A tryptophan in a loop of the target offers a broad aromatic face to a binder, at a site that also holds a phenylalanine, histidines and several acidic side chains. The target is a DinB family protein from a Chloroflexota bacterium, and the binder is a 67-residue minibinder. Every structure and binding outcome here is predicted, and none is measured.

Target: MRSMVDHPSVRDRLAAAPAALASAAHAAPQEPPAPGEWTPTEIVRHLIAVEEEVWHRRLGQLQTEEHPRWRWVEPGQWLGAPGATLDDVLATYADLRASTLAILDDLGPDVWVRTGTHDTFGVLDVAGLMTVAADHDDEHLASLRR

Starting binder: MLKNLTPLQEVLYEVLKKVMKEKGEEKILSMSREEAIKFLKEEVPDYGYFPIIVMVDLAERVKEERQ

In silico complex, binder last:
Amino acid sequence: MRSMVDHPSVRDRLAAAPAALASAAHAAPQEPPAPGEWTPTEIVRHLIAVEEEVWHRRLGQLQTEEHPRWRWVEPGQWLGAPGATLDDVLATYADLRASTLAILDDLGPDVWVRTGTHDTFGVLDVAGLMTVAADHDDEHLASLRR
Amino acid sequence: MLKNLTPLQEVLYEVLKKVMKEKGEEKILSMSREEAIKFLKEEVPDYGYFPIIVMVDLAERVKEERQ
């Protein structure tokens, strides 16, 4: 039975996200699906902000703090590189995700068992935190594919 | 009830259910997507664009499950 080998790990989900986002964003209309919704470029700008302000930051806190405490944080859109095209922001996002994966690959075993407490999600270790990140990616992929 | 929700979706579904209970389930489920986005932005203003869109998507799934 091949079921365990065929299920993507959290790391595999995170690694696949840049290509999936690029494909979905290029296939999506460049107009918002409805008034008040984000365009593909805006979605990617948001994902950049979340990568830096949430995922990288929390991974850093697990490395340097005893038991970090987290509130729900939802950044808006990344404000850098005004005028950047969809391809530019996709490349920026891909670079940031590569950095996230590099951080994960460099974590010692002692860090993998450390935890923080999220006001909403409860106790999260590295795997739990990264599962939330992958689920967040999937929500935005679903939005692009609508 | 909706099944196979991620932890993120579960949290936002609880928020959506609370708003639906307080403001009228049929009212919210009958709104267009545009109306629902505008309504939820006003009702739960502490959430940003992304949680609002997730809640709208969940409301649409509830509507589909009832068909």

Each design modifies the incumbent, the best binder so far, and is compared with it.

## Design 1: V11->Y

Predicted affinity following V11->Y turns out lower. In the binder's first helix, V11 packs against target T120 and F121. Tyrosine leaves no reliable model of the complex, perhaps because its ring needs more room than this loop allows.

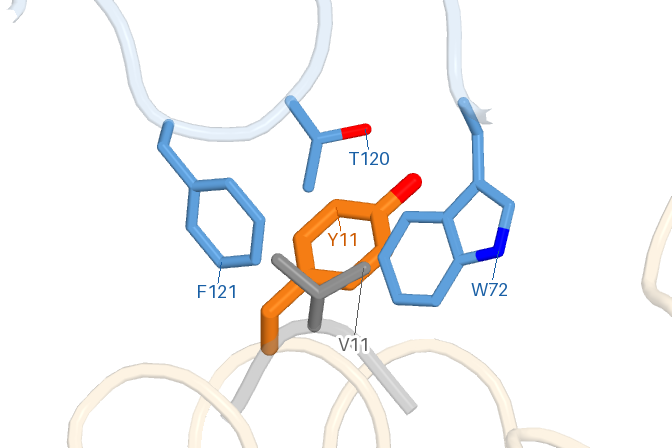
V11->Y beside target W72, T120 and F121, with the old side chain gray, the new one orange and target residues blue. Here and below, any dashes link polar atoms that lie close in one sampled model; the text goes by what most predictions agree on, which may be fewer bonds.

## Design 2: E34->L

Computationally, the binder carrying E34->L binds less well than the incumbent. E34, in the third helix, rests on target P35. Leucine might seem a good partner for a proline ring, yet the binding mode becomes uncertain, and the original contact does not explain why.

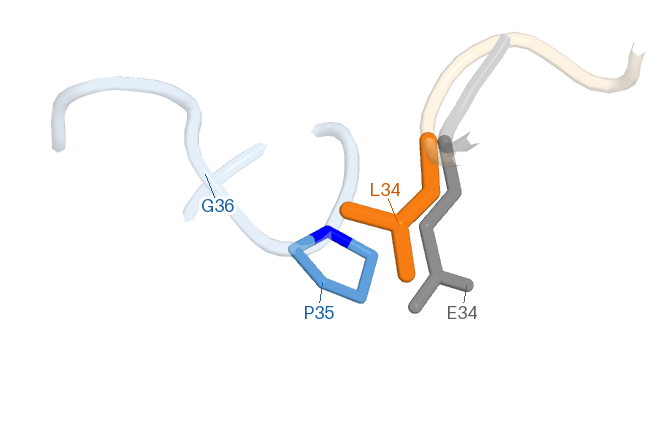
E34->L, overlaid on the earlier pose, near target P35 and G36.

## Design 3: L8->V/E34->I

Predicted binding after L8->V/E34->I is worse than the incumbent's. Binder L8 lies against target F121, which a shorter valine may struggle to reach, while isoleucine replaces the glutamate beside target P35. The complex cannot be modelled with confidence, and either substitution could be responsible.

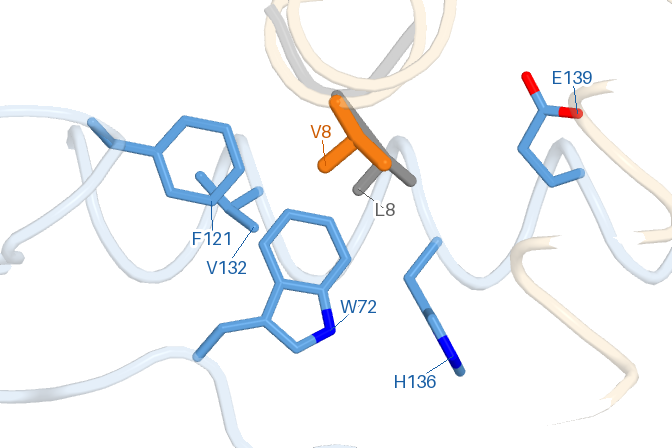
L8->V, overlaid on the earlier pose, with target W72, F121, V132, H136 and E139.

## Design 4: L8->A/V11->L

Modelled binding under L8->A/V11->L is impaired. Both original side chains touch target F121, and the pair of substitutions shifts bulk from position 8 to position 11. No dependable pose results. Lost packing at 8, crowding at 11, or both could account for it.

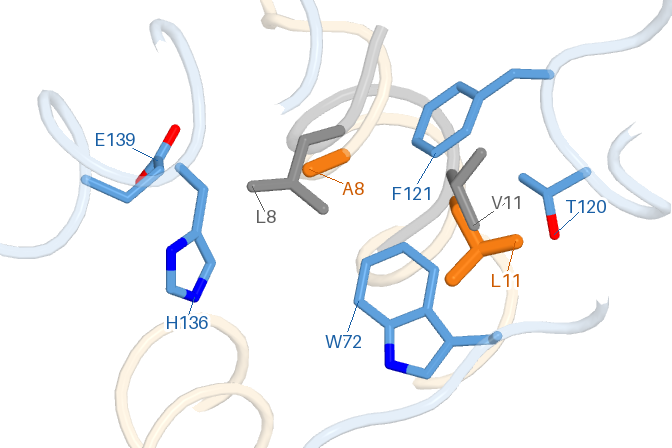
L8->A/V11->L with target W72, T120, F121, H136 and E139.

## Design 5: I53->A

Variant I53->A shows essentially no change in predicted affinity. I53, in the fourth helix, packs on target E37, whereas alanine makes no lasting contact. Binder I37 also leaves that glutamate, and binder Y47 settles on target W72. Nonpolar packing against E37 appears dispensable. The starting binder remains the incumbent.

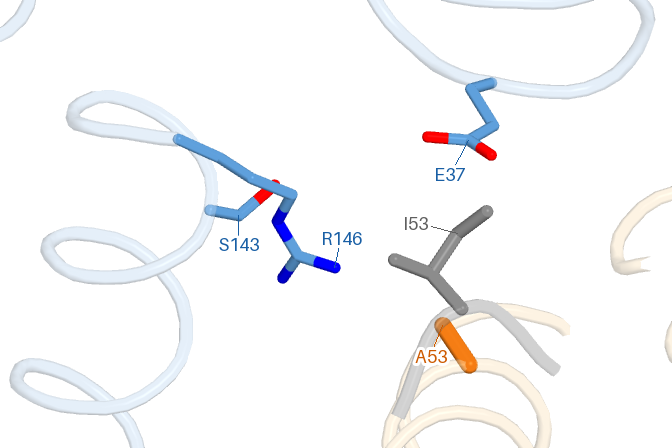
I53->A near target E37, S143 and R146.

## Design 6: R33->Y

Computed affinity following R33->Y turns out lower. R33, in the third helix, packs on target A34, E37 and R146, forming a salt bridge with E37 despite the nearby positive charge of R146. Tyrosine cannot make that bridge, which may be why the binder finds no convincing placement.

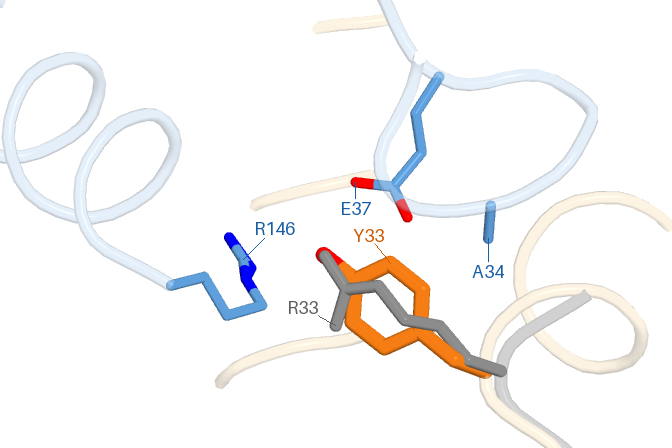
R33->Y, overlaid on the earlier pose, near target A34, E37 and R146.

## Design 7: R33->E

Computationally, the binder carrying R33->E compares unfavorably with the incumbent. Glutamate could in principle pair with target R146, but it also replaces the attraction to target E37 with repulsion. The pose is again uncertain, suggesting that E37 is the more important neighbor.

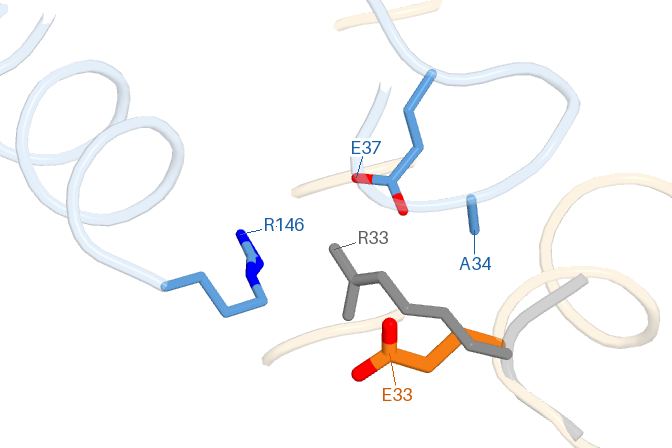
R33->E, overlaid on the earlier pose, near target A34, E37 and R146.

## Design 8: R33->M

Predicted binding after R33->M is worse than the incumbent's. Methionine keeps a long, flexible chain without the charge, and it too yields no trustworthy complex. Together, the substitutions at 33 suggest that the starting binder depends on arginine's charged tip reaching target E37.

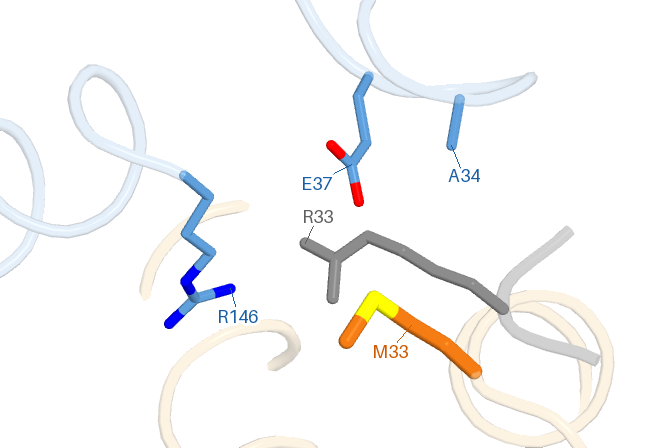
R33->M near target A34, E37 and R146.

## Design 9: Q9->M

Modelled binding under Q9->M is impaired. Q9, in the first helix, packs on target E139 and hydrogen-bonds to it. Methionine is similar in size but has no donor for the carboxylate, a plausible reason that the pose becomes unreliable.

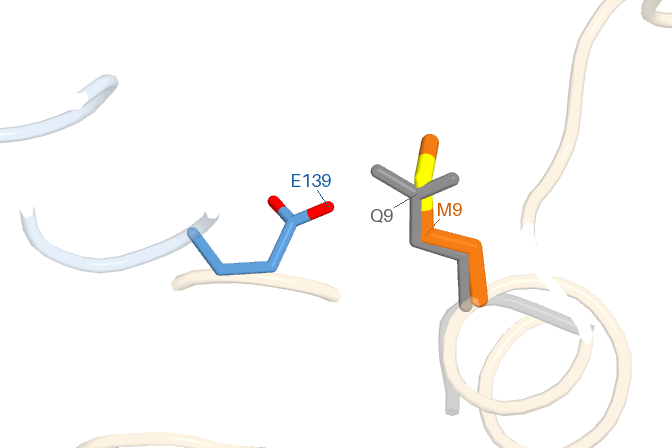
Q9->M beside target E139.

## Design 10: P7->R

Variant P7->R shows a gain in predicted affinity. At the start of the first helix, proline only grazes target F121 and D135. Arginine hydrogen-bonds to the backbone of F121, and the binder backbone at 7 and 8 now bonds to D135. Binder Y47 also packs on target W72.

Unlike proline, arginine has a backbone NH to donate and a long side chain with further donors, so either feature may contribute. This design becomes the incumbent.

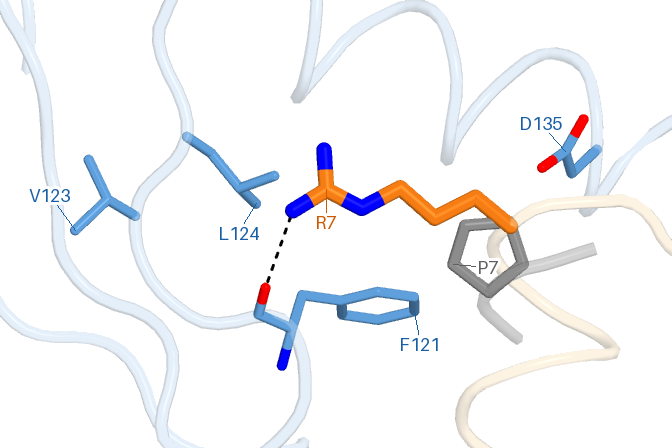
P7->R with target F121, V123, L124 and D135.

## Design 11: E34->A

Predicted affinity following E34->A turns out about the same. Alanine still touches target P35, so in this background the acid seems unnecessary. The backbone bonds from binder R7 and L8 to target D135 disappear without evident cost, which cautions against crediting them alone for the previous gain. The substitution is not kept.

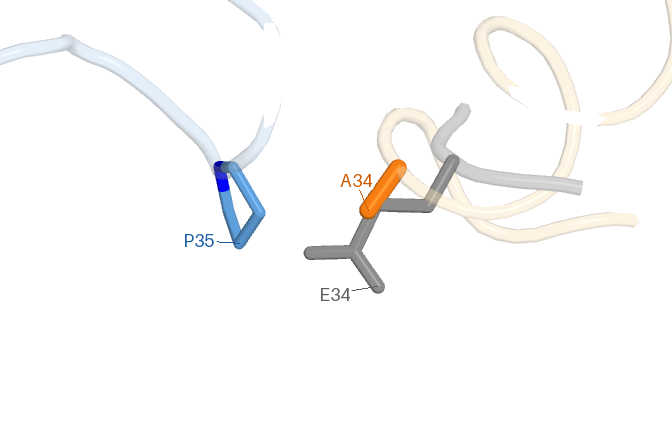
E34->A beside target P35.

## Design 12: E14->N/E34->A

Computationally, the binder carrying E14->N/E34->A binds comparably to the incumbent. Position 14, in the first helix, has no persistent target contact as either residue. A34 again rests on target P35, and the same backbone bonds to target D135 lapse. Neither substitution is carried forward.

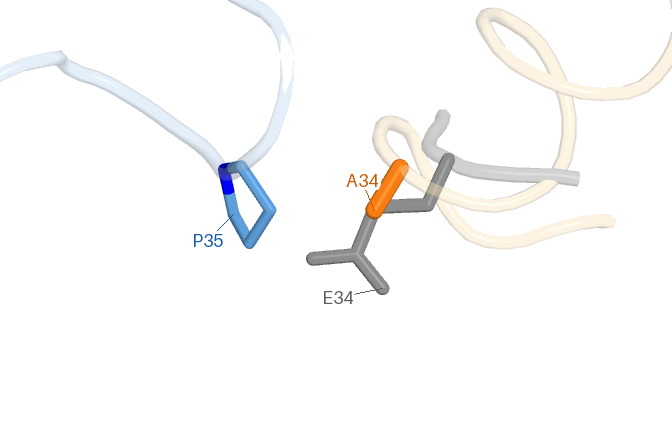
E34->A, from the double substitution, beside target P35.

## Design 13: Y47->F/F50->I

Predicted binding after Y47->F/F50->I is on par with the incumbent's. At loop position 47, phenylalanine packs on target W72 as tyrosine does. In the fourth helix, F50 touches target W72, H136, E139 and H140, with a backbone bond to E74. Isoleucine retains only E139 and H140.

Binder L8 trades target H136 for W72, possibly compensating, while binder Q9 loses its packing on E139 and binder Y49 its bond to the target W38 backbone. The incumbent stands.

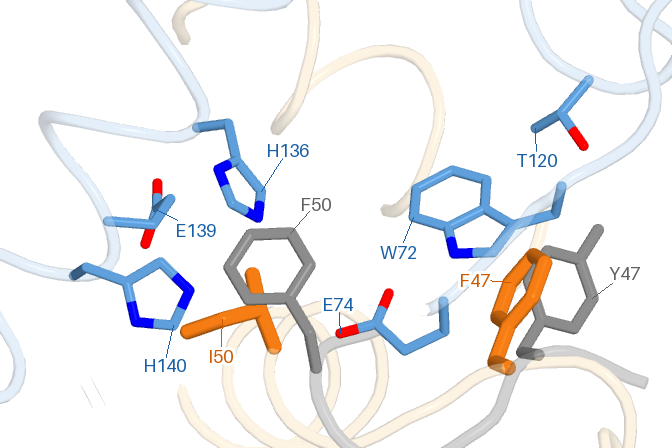
Y47->F/F50->I with target W72, E74, T120, H136, E139 and H140.

## Design 14: V11->A

Modelled binding under V11->A is greatly improved. Alanine touches target T120 and F121, just as valine does. Binder R7 moves its hydrogen bond from the backbone of target F121 to that of V123 and packs on V132. Binder E34 leaves target P35, and binder Y49 loses its bond to target W38.

The smaller side chain may let the first helix seat more comfortably against the loop, and alanine also favors helices more than valine does. This design is the new incumbent.

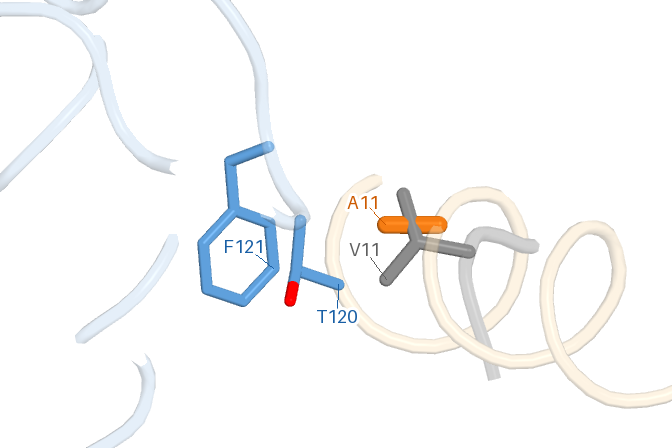
V11->A beside target T120 and F121.

## Design 15: A11->K

Variant A11->K shows a large loss in predicted affinity. Lysine still packs on target T120 and F121, but the surroundings largely revert: binder R7 leaves target V132 and bonds to the F121 backbone again, and binder E34 and Y49 regain their former contacts. Lysine also favors helices, so size looks the likelier explanation at 11, with charge a possible added cost.

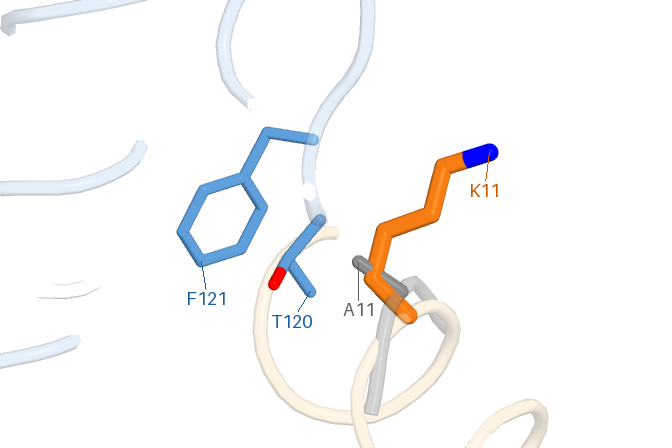
A11->K beside target T120 and F121.

## Design 16: F50->Y

Predicted affinity following F50->Y turns out lower. Phenylalanine sits among target W72, H136, E139 and H140. Tyrosine keeps only H140 and touches W38 instead. Since isoleucine is tolerated alongside Y47->F, the difficulty may be accommodating the added hydroxyl.

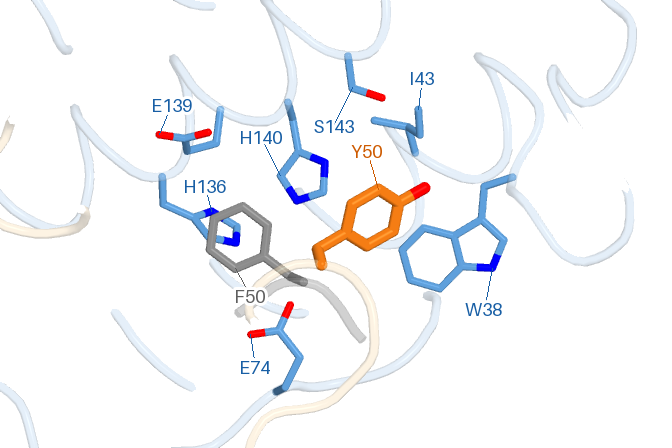
F50->Y with target W38, I43, E74, H136, E139, H140 and S143.

## Design 17: T6->R

Computationally, the binder carrying T6->R binds far less well than the incumbent. T6, just before the first helix, packs on target D135. Arginine looks complementary to that acid, yet no credible pose emerges. Threonine often caps the start of a helix, and losing that role or its compact fit could outweigh any charge attraction.

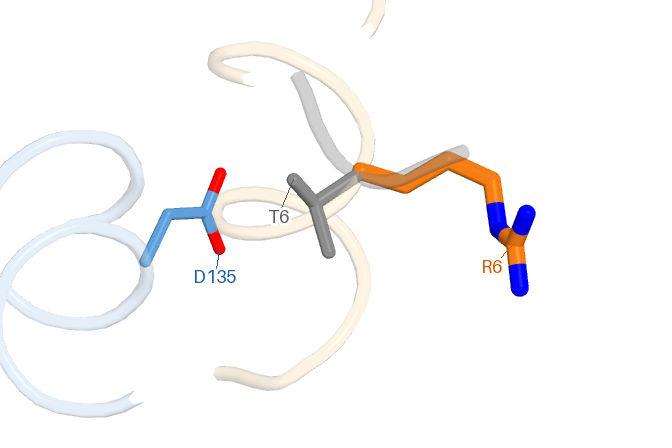
T6->R, overlaid on the earlier pose, beside target D135.

## Design 18: Y49->R/P51->G

Predicted binding after Y49->R/P51->G is better than the incumbent's. At the start of the fourth helix, Y49 only brushes target E37 and E74, and P51 packs on target W72. Now R49 forms a salt bridge with E37, and the binder backbone from G48 through G51 hydrogen-bonds to E74.

A helix's first turn exposes NH groups that suit a carboxylate, and replacing proline supplies another. Both charge pairing and backbone access may help, though their shares cannot be separated. Both substitutions enter the incumbent.

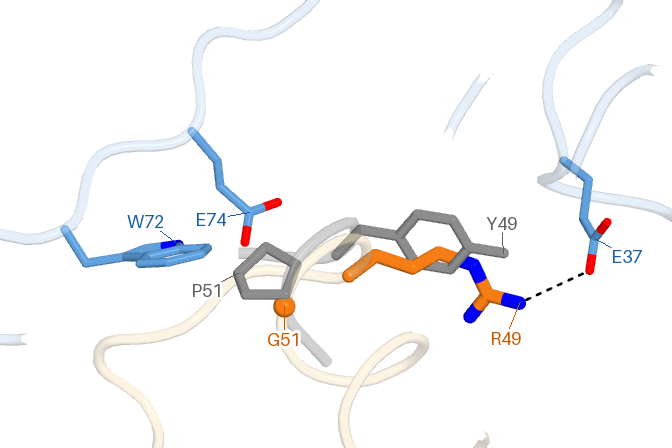
Y49->R/P51->G with target E37, W72 and E74.

## Design 19: L12->V

Modelled binding under L12->V is preserved. In the first helix, either side chain packs on target W72, suggesting that the broad ring accepts a somewhat shorter partner. With no gain, the incumbent keeps L12.

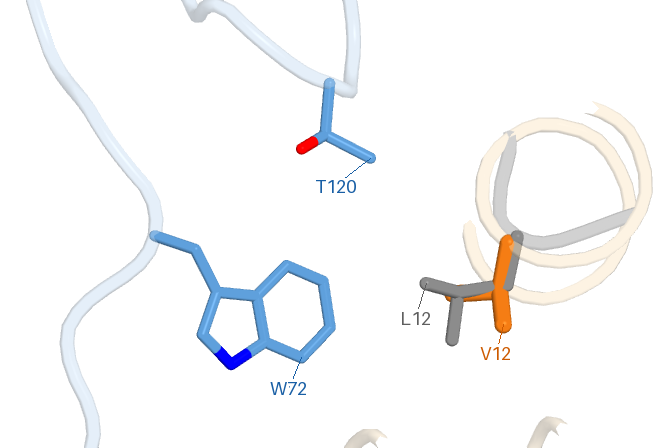
L12->V near target W72 and T120.

## What the predictions favor

The best binder is design 18, carrying P7->R/V11->A/Y49->R/P51->G. Its interface is confidently modelled, and it is predicted to bind far better than the starting binder.

Final binder: MLKNLTRLQEALYEVLKKVMKEKGEEKILSMSREEAIKFLKEEVPDYGRFGIIVMVDLAERVKEERQ

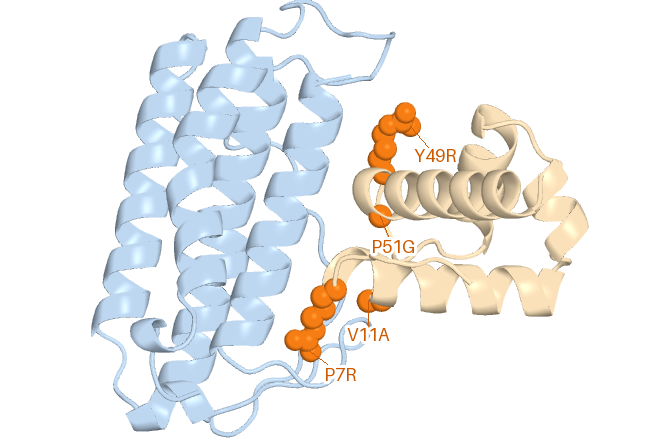
The final complex, with the target pale blue, the binder pale orange and side chains that differ from the start as orange spheres.

Around the binder's first helix, the predictions favor threonine at 6, arginine at 7 reaching the target loop backbone, and glutamine at 9 bonding to target E139. Position 11 should be small against target T120 and F121, with alanine the best tried. Leucine at 8 is worth keeping, although it is only ever replaced alongside another residue.

Target W72 takes nonpolar partners: leucine or valine at binder 12, an aromatic ring at 47, and phenylalanine at 50, which also reaches target H136, E139 and H140. Near the target's acidic loop residues, the favored combination is R49 pairing with E37 and G51 within a stretch of backbone bonding to E74.

Binder R33 matters in the starting design, but its salt bridge is absent from the final model, so its continued importance is uncertain. Binder D57 pairs with target R146 and remains untested. Positions 14 and 53 tolerate the substitutions tried, and 34 tolerates alanine.

The predictions argue against bulk at 11, tyrosine at 50, arginine at 6, methionine at 9 and, at least in the starting binder, leucine at 34 or tyrosine, glutamate or methionine at 33.